Notes on a nanobody against a bacterial histidine phosphatase family protein

A tryptophan sits on one of the helices of this site, which also takes in loops and a stretch of strand. The target is a histidine phosphatase family protein from Pseudomonadota, possibly one domain of it, and the binder is a nanobody. All structures and binding effects here are computed, and however plausible, they remain predictions.

Target sequence: MKRLTLVRHAKSDWSLPGQADWDRPLNRRGQRDAPEMARRLRSRRLKPDAMLSSPAVRALTTATVMARELKLPAARLRQDERLYLASAEDMLAVIRELGGDARHLMLFGHNPGITDFANRLSAGEHIDNLPTCGVFTAAFDVDRWAEIDWGGGIEPEFDYPKNHT

Starting nanobody: QVQLVESGGGLVQPGGSLRLSCVDSRSSFEYQILNWYRQAPGKERELVAALSESGFTRYADSVKGRFTISRDNAKNTVYLQMRDLKPEDTAVYYCNLFNLLTQEYSPWGQGTQVTVSS

Structure prediction before any mutation:
């Protein structure tokens, strides 16, 4: 059994004139939401043991903050440039290649690809949109990350900052 | 200006090489992205190269394959090795740290002038 958590990076903004998209940092809301969503994962006894992130500053920041909240060692957070503005197909390929020995992998990425990915992984549930710092989790009845496939995600769960339940 | 001191600029011919250096006298590179930016006259400052704590590197398309960012942690020094320099590389070059936890850039230094002209 493998568990996958997808996170759309927290809310970002433009902070410098001429700043490239890659370099956009989190705004104040994003800086508040990222640790909050990590605390919710911890309170649900979810224990991610590896992270893969887009190298974009907004995604890497979200991953770094959440890794600290979840007490994940820095060595277990890796970056891969294929995750920058990736399609669902790109994300699947990266997870199959780099998921390794992780039992619960987190992936940090961007819309629209990450919403598309969540929907295509889940057999039954449709999400209109994964908001910034939104969190989608599903389990896969597989032994290796190379075996995950479309529609194989079971027990899907979805959370997001404004979900005040 | 107290934190970062850029050096190594100068006048070179097209096709030449320079190595820029940046020394951080105050802090470690933990949770930092190490950046080189440049600013040509009348243009906005643009990212040239970045290096994460994990060793992941990124380059602007205009310099990819010609420039290499590196660091020496023992000396708290960041380098930018520039090869095959072109007139469009003429700019003031700045090094800068971006803190992933605070989302803040370090103070900008004076920079170092690179001029590529025959």
């Amino acid at each position: 059994m493998k568990r996958l958590t997808l996170v759309r990076h927290a809310k970002s903004d433009w902070s410098l004139p001429g700043q490239a998209d890659w370099d956009r940092p989190l705004n104040r809301r994003g800086q508040r939401d990222a640790p909050e969503m990590a605390r919710r994962l911890r309170s649900r006894r979810l224990k991610p043991d590896a992270m893969l992130s887009s190298p974009a500053v907004r995604a890497l920041t979200t991953a770094t903050v959440m890794a600290r909240e979840l007490k994940l060692p820095a060595a277990r957070l890796r970056q891969d440039e294929r995750l920058y503005l990736a399609s669902a197909e790109d994300m699947l390929a990266v997870i199959r290649e780099l998921g390794g020995d992780a039992r619960h992998l987190m992936l940090f990425g961007h819309n629209p690809g990450i919403t598309d990915f969540a929907n295509r992984l889940s057999a039954g549930e449709h999400i209109d949109n994964l908001p910034t710092c939104g969190v989608f989790t599903a389990a896969f009845d597989v032994d290796r990350w190379a075996e995950i496939d479309w529609g194989g995600g079971i027990e899907p769960e979805f959370d997001y900052p404004k979900n005040h339940t | 200006q107290v934190q970062l001191v850029e050096s190594g600029g100068g006048l070179v011919q097209p096709g030449g090489s320079l190595r820029l250096s940046c020394v951080d006298s105050r802090s470690s590179f933990e949770y930092q992205i190490l950046n080189w930016y440049r600013q040509a006259p009348g243009k906005e400052r643009e990212l040239v190269a970045a290096l994460s704590e994990s060793g992941f590197t990124r380059y602007a398309d205009s310099v990819k394959g010609r420039f290499t960012i590196s660091r020496d942690n023992a000396k708290n020094t960041v380098y930018l090795q520039m090869r095959d320099l072109k007139p469009e590389d003429t700019a003031v070059y700045y090094c800068n740290l971006f803190n992933l936890l605070t989302q803040e850039y370090s103070p900008w230094g004076q920079g170092t002038q690179v001029t590529v002209s025959s």

Numbering runs sequentially along each chain, with no antibody scheme. Substitutions are always in the nanobody, and each mutant is compared with the template, the best design so far.

The first mutant combines S to N at position 54 in CDR2 with Y to R at position 105 in CDR3. S54 hydrogen-bonds to target Q79, while Y105 lies against target L16 and bonds to Q19. For this variant, predicted binding improves. N54 only grazes target L77, and R105 brushes target Q19 and D23. Binder Y37 gains a hydrogen bond to D23, and binder F56 leaves the target's tryptophan, W22. Neither substitution can be credited alone, and both enter the template.

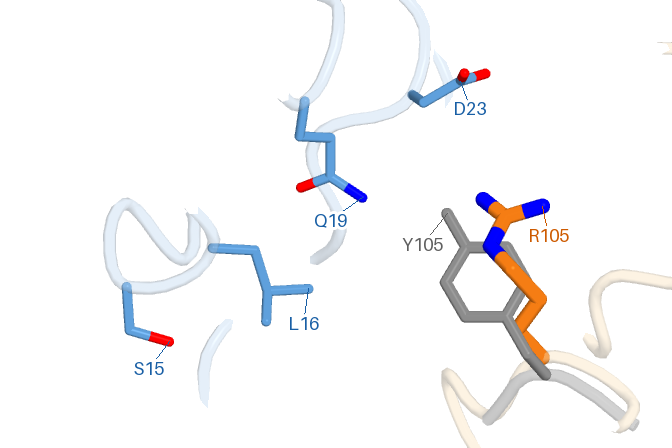
Y to R at position 105 near target L16, Q19 and D23, with the old side chain gray, the new one orange and target residues blue. Dashes in these pictures mark polar contacts in a single prediction; the discussion ignores those that don't recur across predictions.

Next come Y to W at position 31 in CDR1 and F to W at position 98 in CDR3. Binder Y31 rests on target T64, and F98 on target P25 and V57. From what the model says, the pair likely diminishes binding. W31 adds target A74 and L77, but W98 loses V57, and binder Q103 loses its hydrogen bond to target T61. The larger rings may unsettle the fit, though either could be responsible.

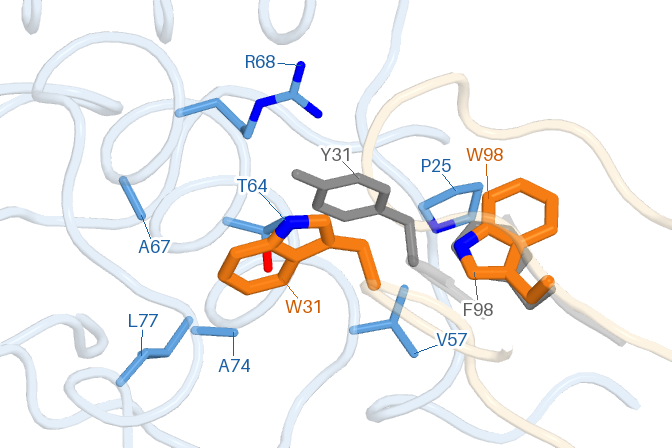
Tryptophan at positions 31 and 98, with target P25, V57, T64, A74 and L77.

N to M at position 54 replaces the amide that grazes target L77. The predicted effect on binding is negative. Methionine settles against target A74, but this spot beside the strand may prefer a side chain able to hydrogen-bond.

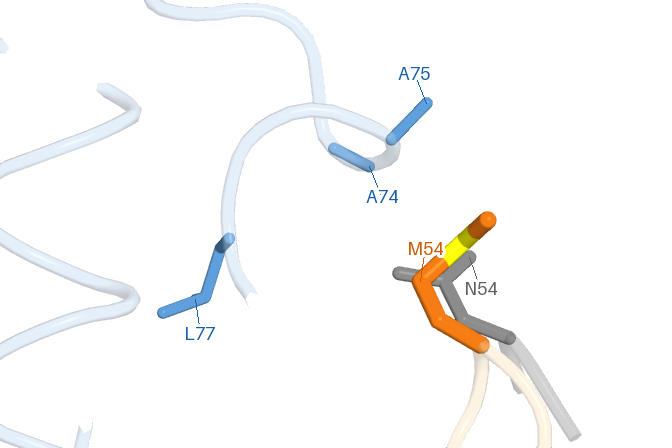
N to M at position 54, with target A74, A75 and L77.

I to L at position 33 alters a CDR1 residue touching target L60. The resulting binder is expected to grip about as firmly as the template. L33 only skims target V57, while binder L101 gains target T64 and V65, perhaps in compensation. The template keeps I33.

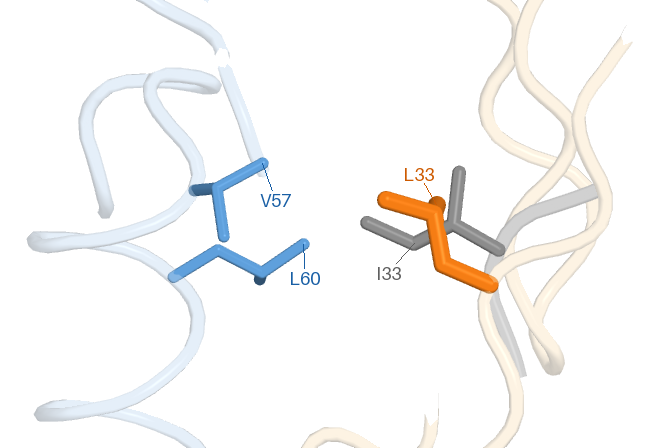
I to L at position 33, with target V57 and L60.

Q to G at position 103 removes a CDR3 side chain that touches target L26, Q31 and T61 and hydrogen-bonds to T61 and the L26 backbone. Modelled binding persists essentially unchanged. Glycine keeps only a faint touch on Q31. Binder L101 again picks up target T64 and V65, which may offset the loss in this template. Q103 stays.

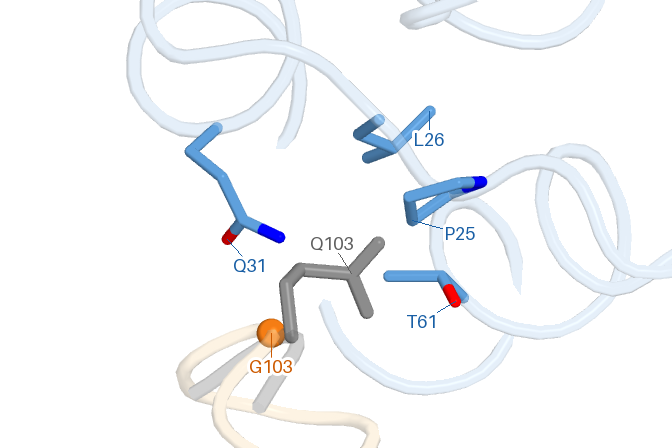
Q to G at position 103, with target P25, L26, Q31 and T61.

L to I at position 100 reshapes a CDR3 residue lying across target L60, T61 and T64. The model suggests that this weakens binding. Isoleucine meets the same residues, so the contacts offer no explanation. Branching close to the backbone may fit this helix face less well.

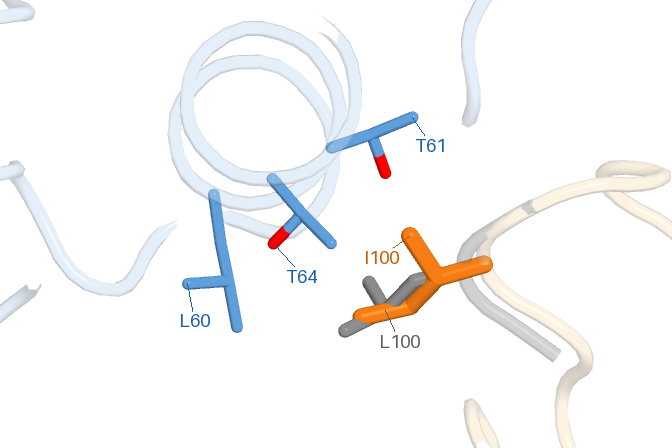
L to I at position 100, with target L60, T61 and T64.

S to F at position 52 is paired with F to Y at position 56, both in CDR2. S52 hydrogen-bonds to target Q79, and F56 covers target P55, Q79 and E81. The computed effect is negative. Y56 keeps those partners, while F52 reaches target L60 but gives up the bond to Q79, a plausible cost.

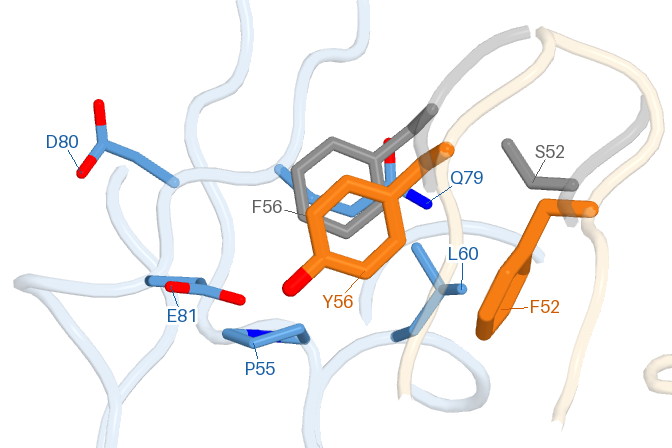
S to F at position 52 and F to Y at position 56, with target P55, L60, Q79 and E81.

F to Y at position 56 now comes alone, adding a hydroxyl to the ring over target P55, Q79 and E81. This binder is predicted to hold about as firmly as the template, which retains F56. Tyrosine stays on P55 and Q79, though not E81. Its tolerance points to F52 as the likelier cause of the preceding loss.

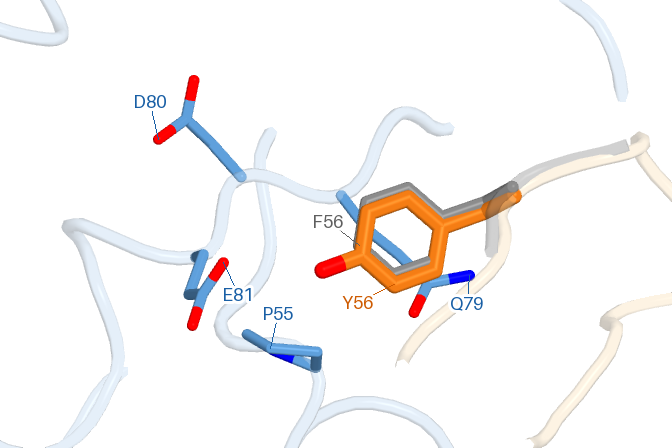
F to Y at position 56, with target P55, Q79, D80 and E81.

Y to E at position 59 changes a CDR2 residue with no lasting target contact. Predicted binding stays about the same. Glutamate finds no partner either, and is not kept.

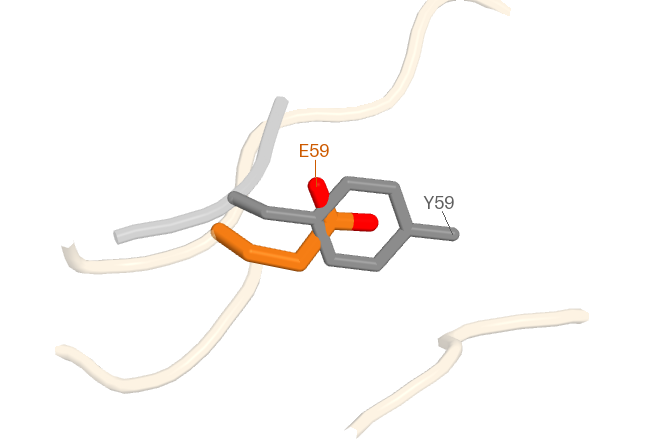
Y to E at position 59, with no target residue close enough to draw.

E to Y at position 53 changes another CDR2 residue lacking a steady partner. According to the model, it likely enhances binding. The ring lies against target T64, apparently turning an idle charged position into useful contact with the helix. Y53 joins the template.

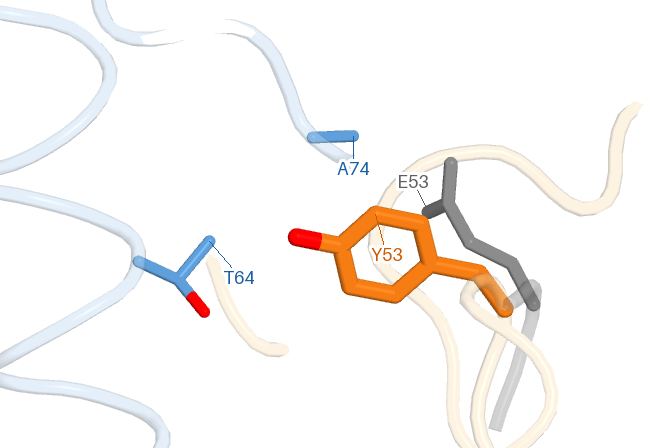
E to Y at position 53, with target T64 and A74.

S to T at position 52 adds a methyl group to the residue that hydrogen-bonds to target Q79. The modelled effect on binding is positive. Threonine keeps that bond and also meets target L60, although a salt bridge from binder K64 to target E81 disappears. Serving both a polar and a nonpolar neighbor probably explains the gain, and T52 is carried forward.

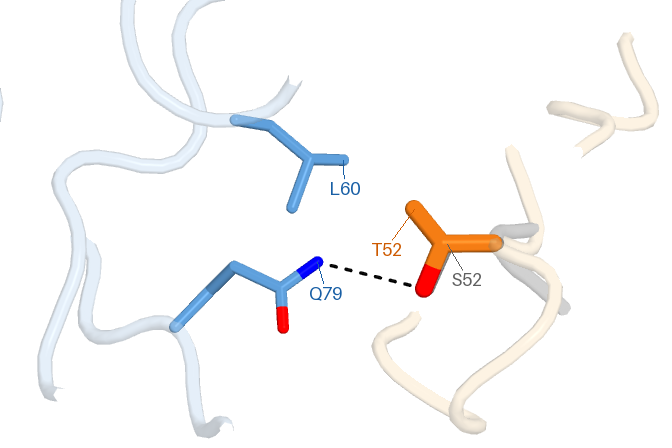
S to T at position 52, with target L60 and Q79.

S to A at position 106 concerns a CDR3 residue without stable target contact. The expected grip matches the template's. Alanine makes no steady contact either, and S106 stays.

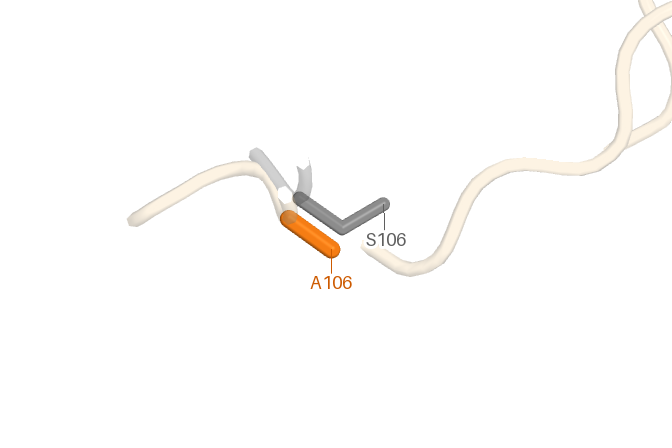
S to A at position 106, with no target residue near enough to show.

I to L at position 33 returns on the updated template, where I33 lightly touches target V57 and L60. In the model, binding deteriorates. L33 brushes only V57. Binder L47 gains target W22 and the K64 salt bridge returns, but binder Y31 leaves target R68, T52 leaves L60, and Y53 loses a hydrogen bond it has by now formed with target T64. A previously tolerated swap seems to disturb the remodelled CDR2.

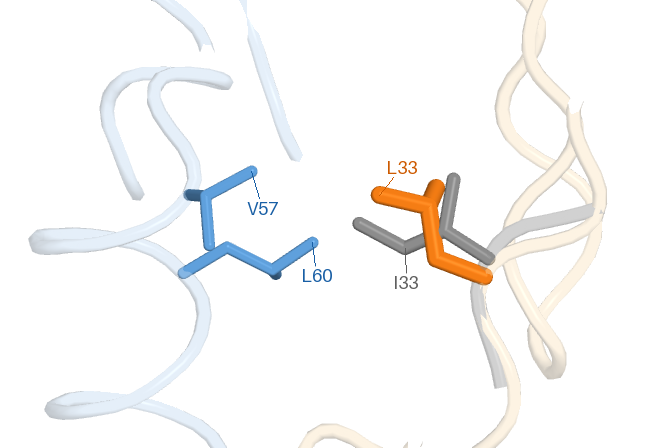
I to L at position 33 in the updated template, with target V57 and L60.

F to S at position 56 removes the ring covering target P55, Q79 and E81. The model indicates that binding likely weakens. Serine scarcely reaches Q79. Binder R58 moves onto P55, among other gains, but T52 loses target L60, and Y53 and N54 lose hydrogen bonds to target T64 and Q79. An aromatic ring here probably steadies the whole loop.

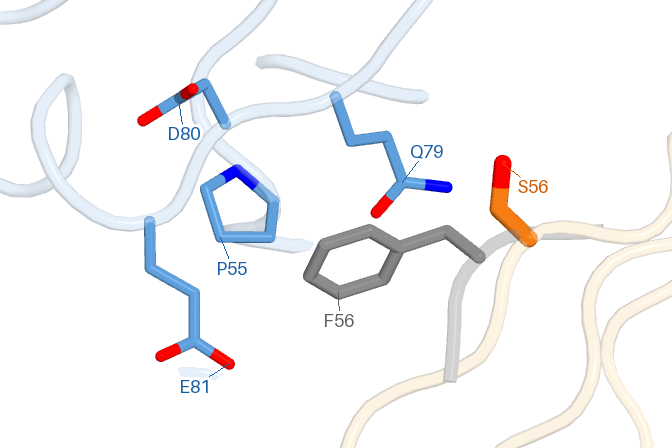
F to S at position 56, with target P55, Q79, D80 and E81.

T to L at position 52 comes with R to H at position 105. T52 touches target L60 and bonds to Q79, while R105 grazes target D23. The predicted effect is strongly negative. L52 keeps L60 but cannot bond to Q79, and H105 just brushes target L16. Binder Y53 comes off target T64, and N54 loses a bond to the target L77 backbone, while binder E44 gains target P17 and G18. The damage in CDR2 suggests L52, but the substitutions are not separated.

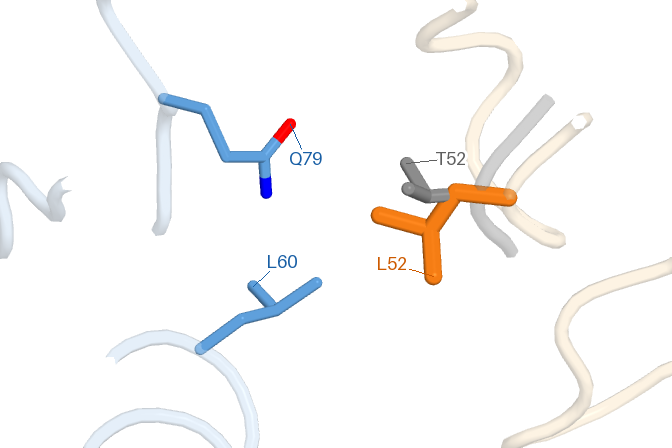
T to L at position 52, with target L60 and Q79.

N to S at position 54 restores the starting residue where asparagine now hydrogen-bonds to both target Q79 and the L77 backbone. This yields a binder predicted to grip less firmly. Serine keeps only the Q79 bond, probably being too short to span both. New contacts from binder Y53 to target A74 and binder L100 to target T64 do not appear to compensate.

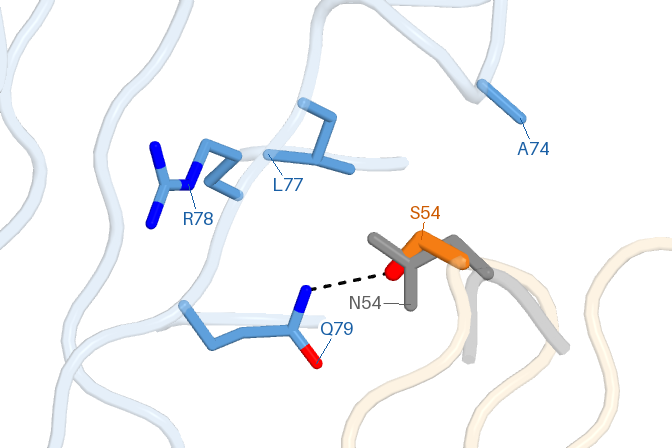
N to S at position 54, with target A74, L77, R78 and Q79.

Q to G at position 103 is repeated, with glutamine now touching target P25 as well as L26, Q31 and T61, and both its hydrogen bonds intact. Computed binding deteriorates. Glycine again barely reaches Q31. Binder L100 and L101 gain target T64 and R105 forms a salt bridge with target D23, but binder Y53 loses T64. That contact is absent from the earlier template, which may be why the same substitution costs more here.

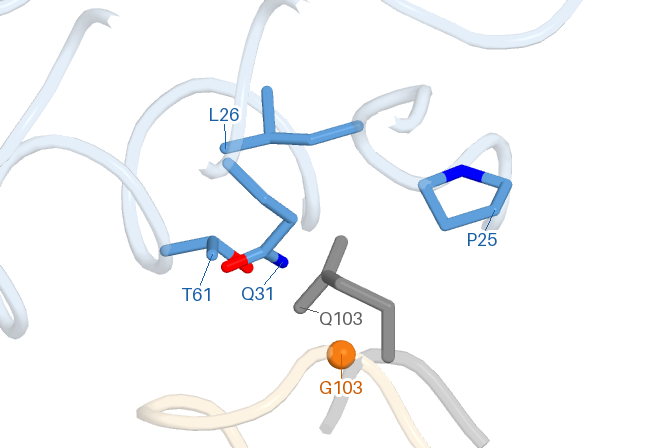
Q to G at position 103 in the updated template, with target P25, L26, Q31 and T61.

T to I at position 57 alters a CDR2 residue with no consistent target contact. From what the model says, it likely has no real effect on binding. Isoleucine finds no partner, binder Q103 slips off target P25, and the template is unchanged.

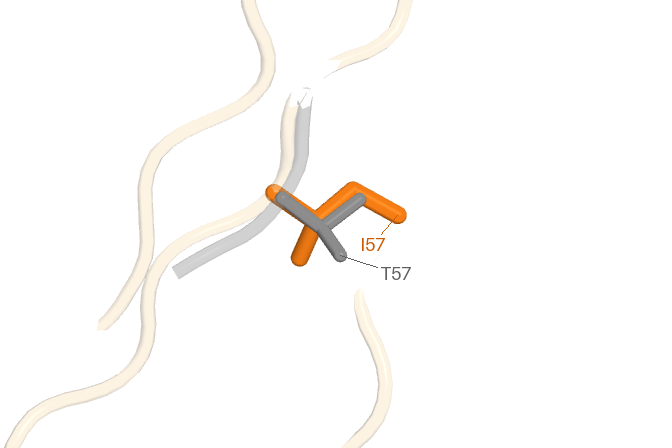
T to I at position 57, with no target residue within drawing range.

The best design overall carries T52, Y53, N54 and R105. Its predicted binding is far better than that of the start, and its interface is modelled with confidence.

Final nanobody: QVQLVESGGGLVQPGGSLRLSCVDSRSSFEYQILNWYRQAPGKERELVAALTYNGFTRYADSVKGRFTISRDNAKNTVYLQMRDLKPEDTAVYYCNLFNLLTQERSPWGQGTQVTVSS

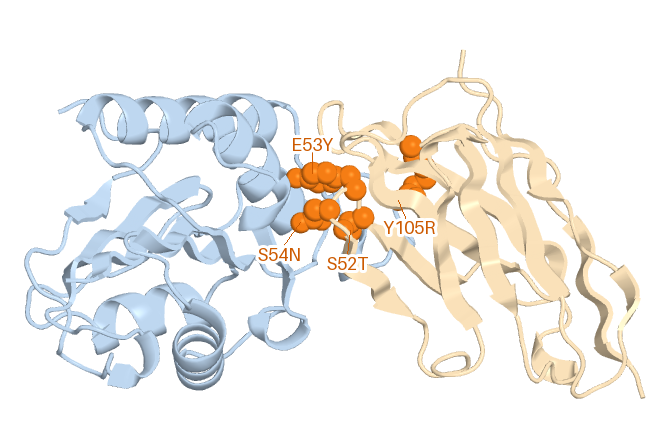
The final complex, with the target pale blue, the binder pale orange and side chains that differ from the start as orange spheres.

The predictions favor a CDR2 that joins the target's helix face to its strand. That means a small hydroxyl-bearing threonine at 52 for target L60 and Q79, tyrosine at 53 for target T64, asparagine at 54 for Q79 and the L77 backbone, and an aromatic ring at 56 over target P55 and Q79. In CDR3 they favor keeping F98 on target P25 and V57, leucine at 100 on target L60 and T61, and glutamine at 103 bonding to target L26 and T61. Binder Y31 and L101 against target R68, and binder R58 against W22, complete the interface.

The predictions argue against large nonpolar residues at 52, methionine or serine at 54, serine at 56, isoleucine at 100 and paired tryptophans at 31 and 98. Leucine at 33 and glycine at 103 are tolerated early but unfavorable once CDR2 is remodelled. The substitutions tried at 57, 59 and 106 make little difference to predicted binding.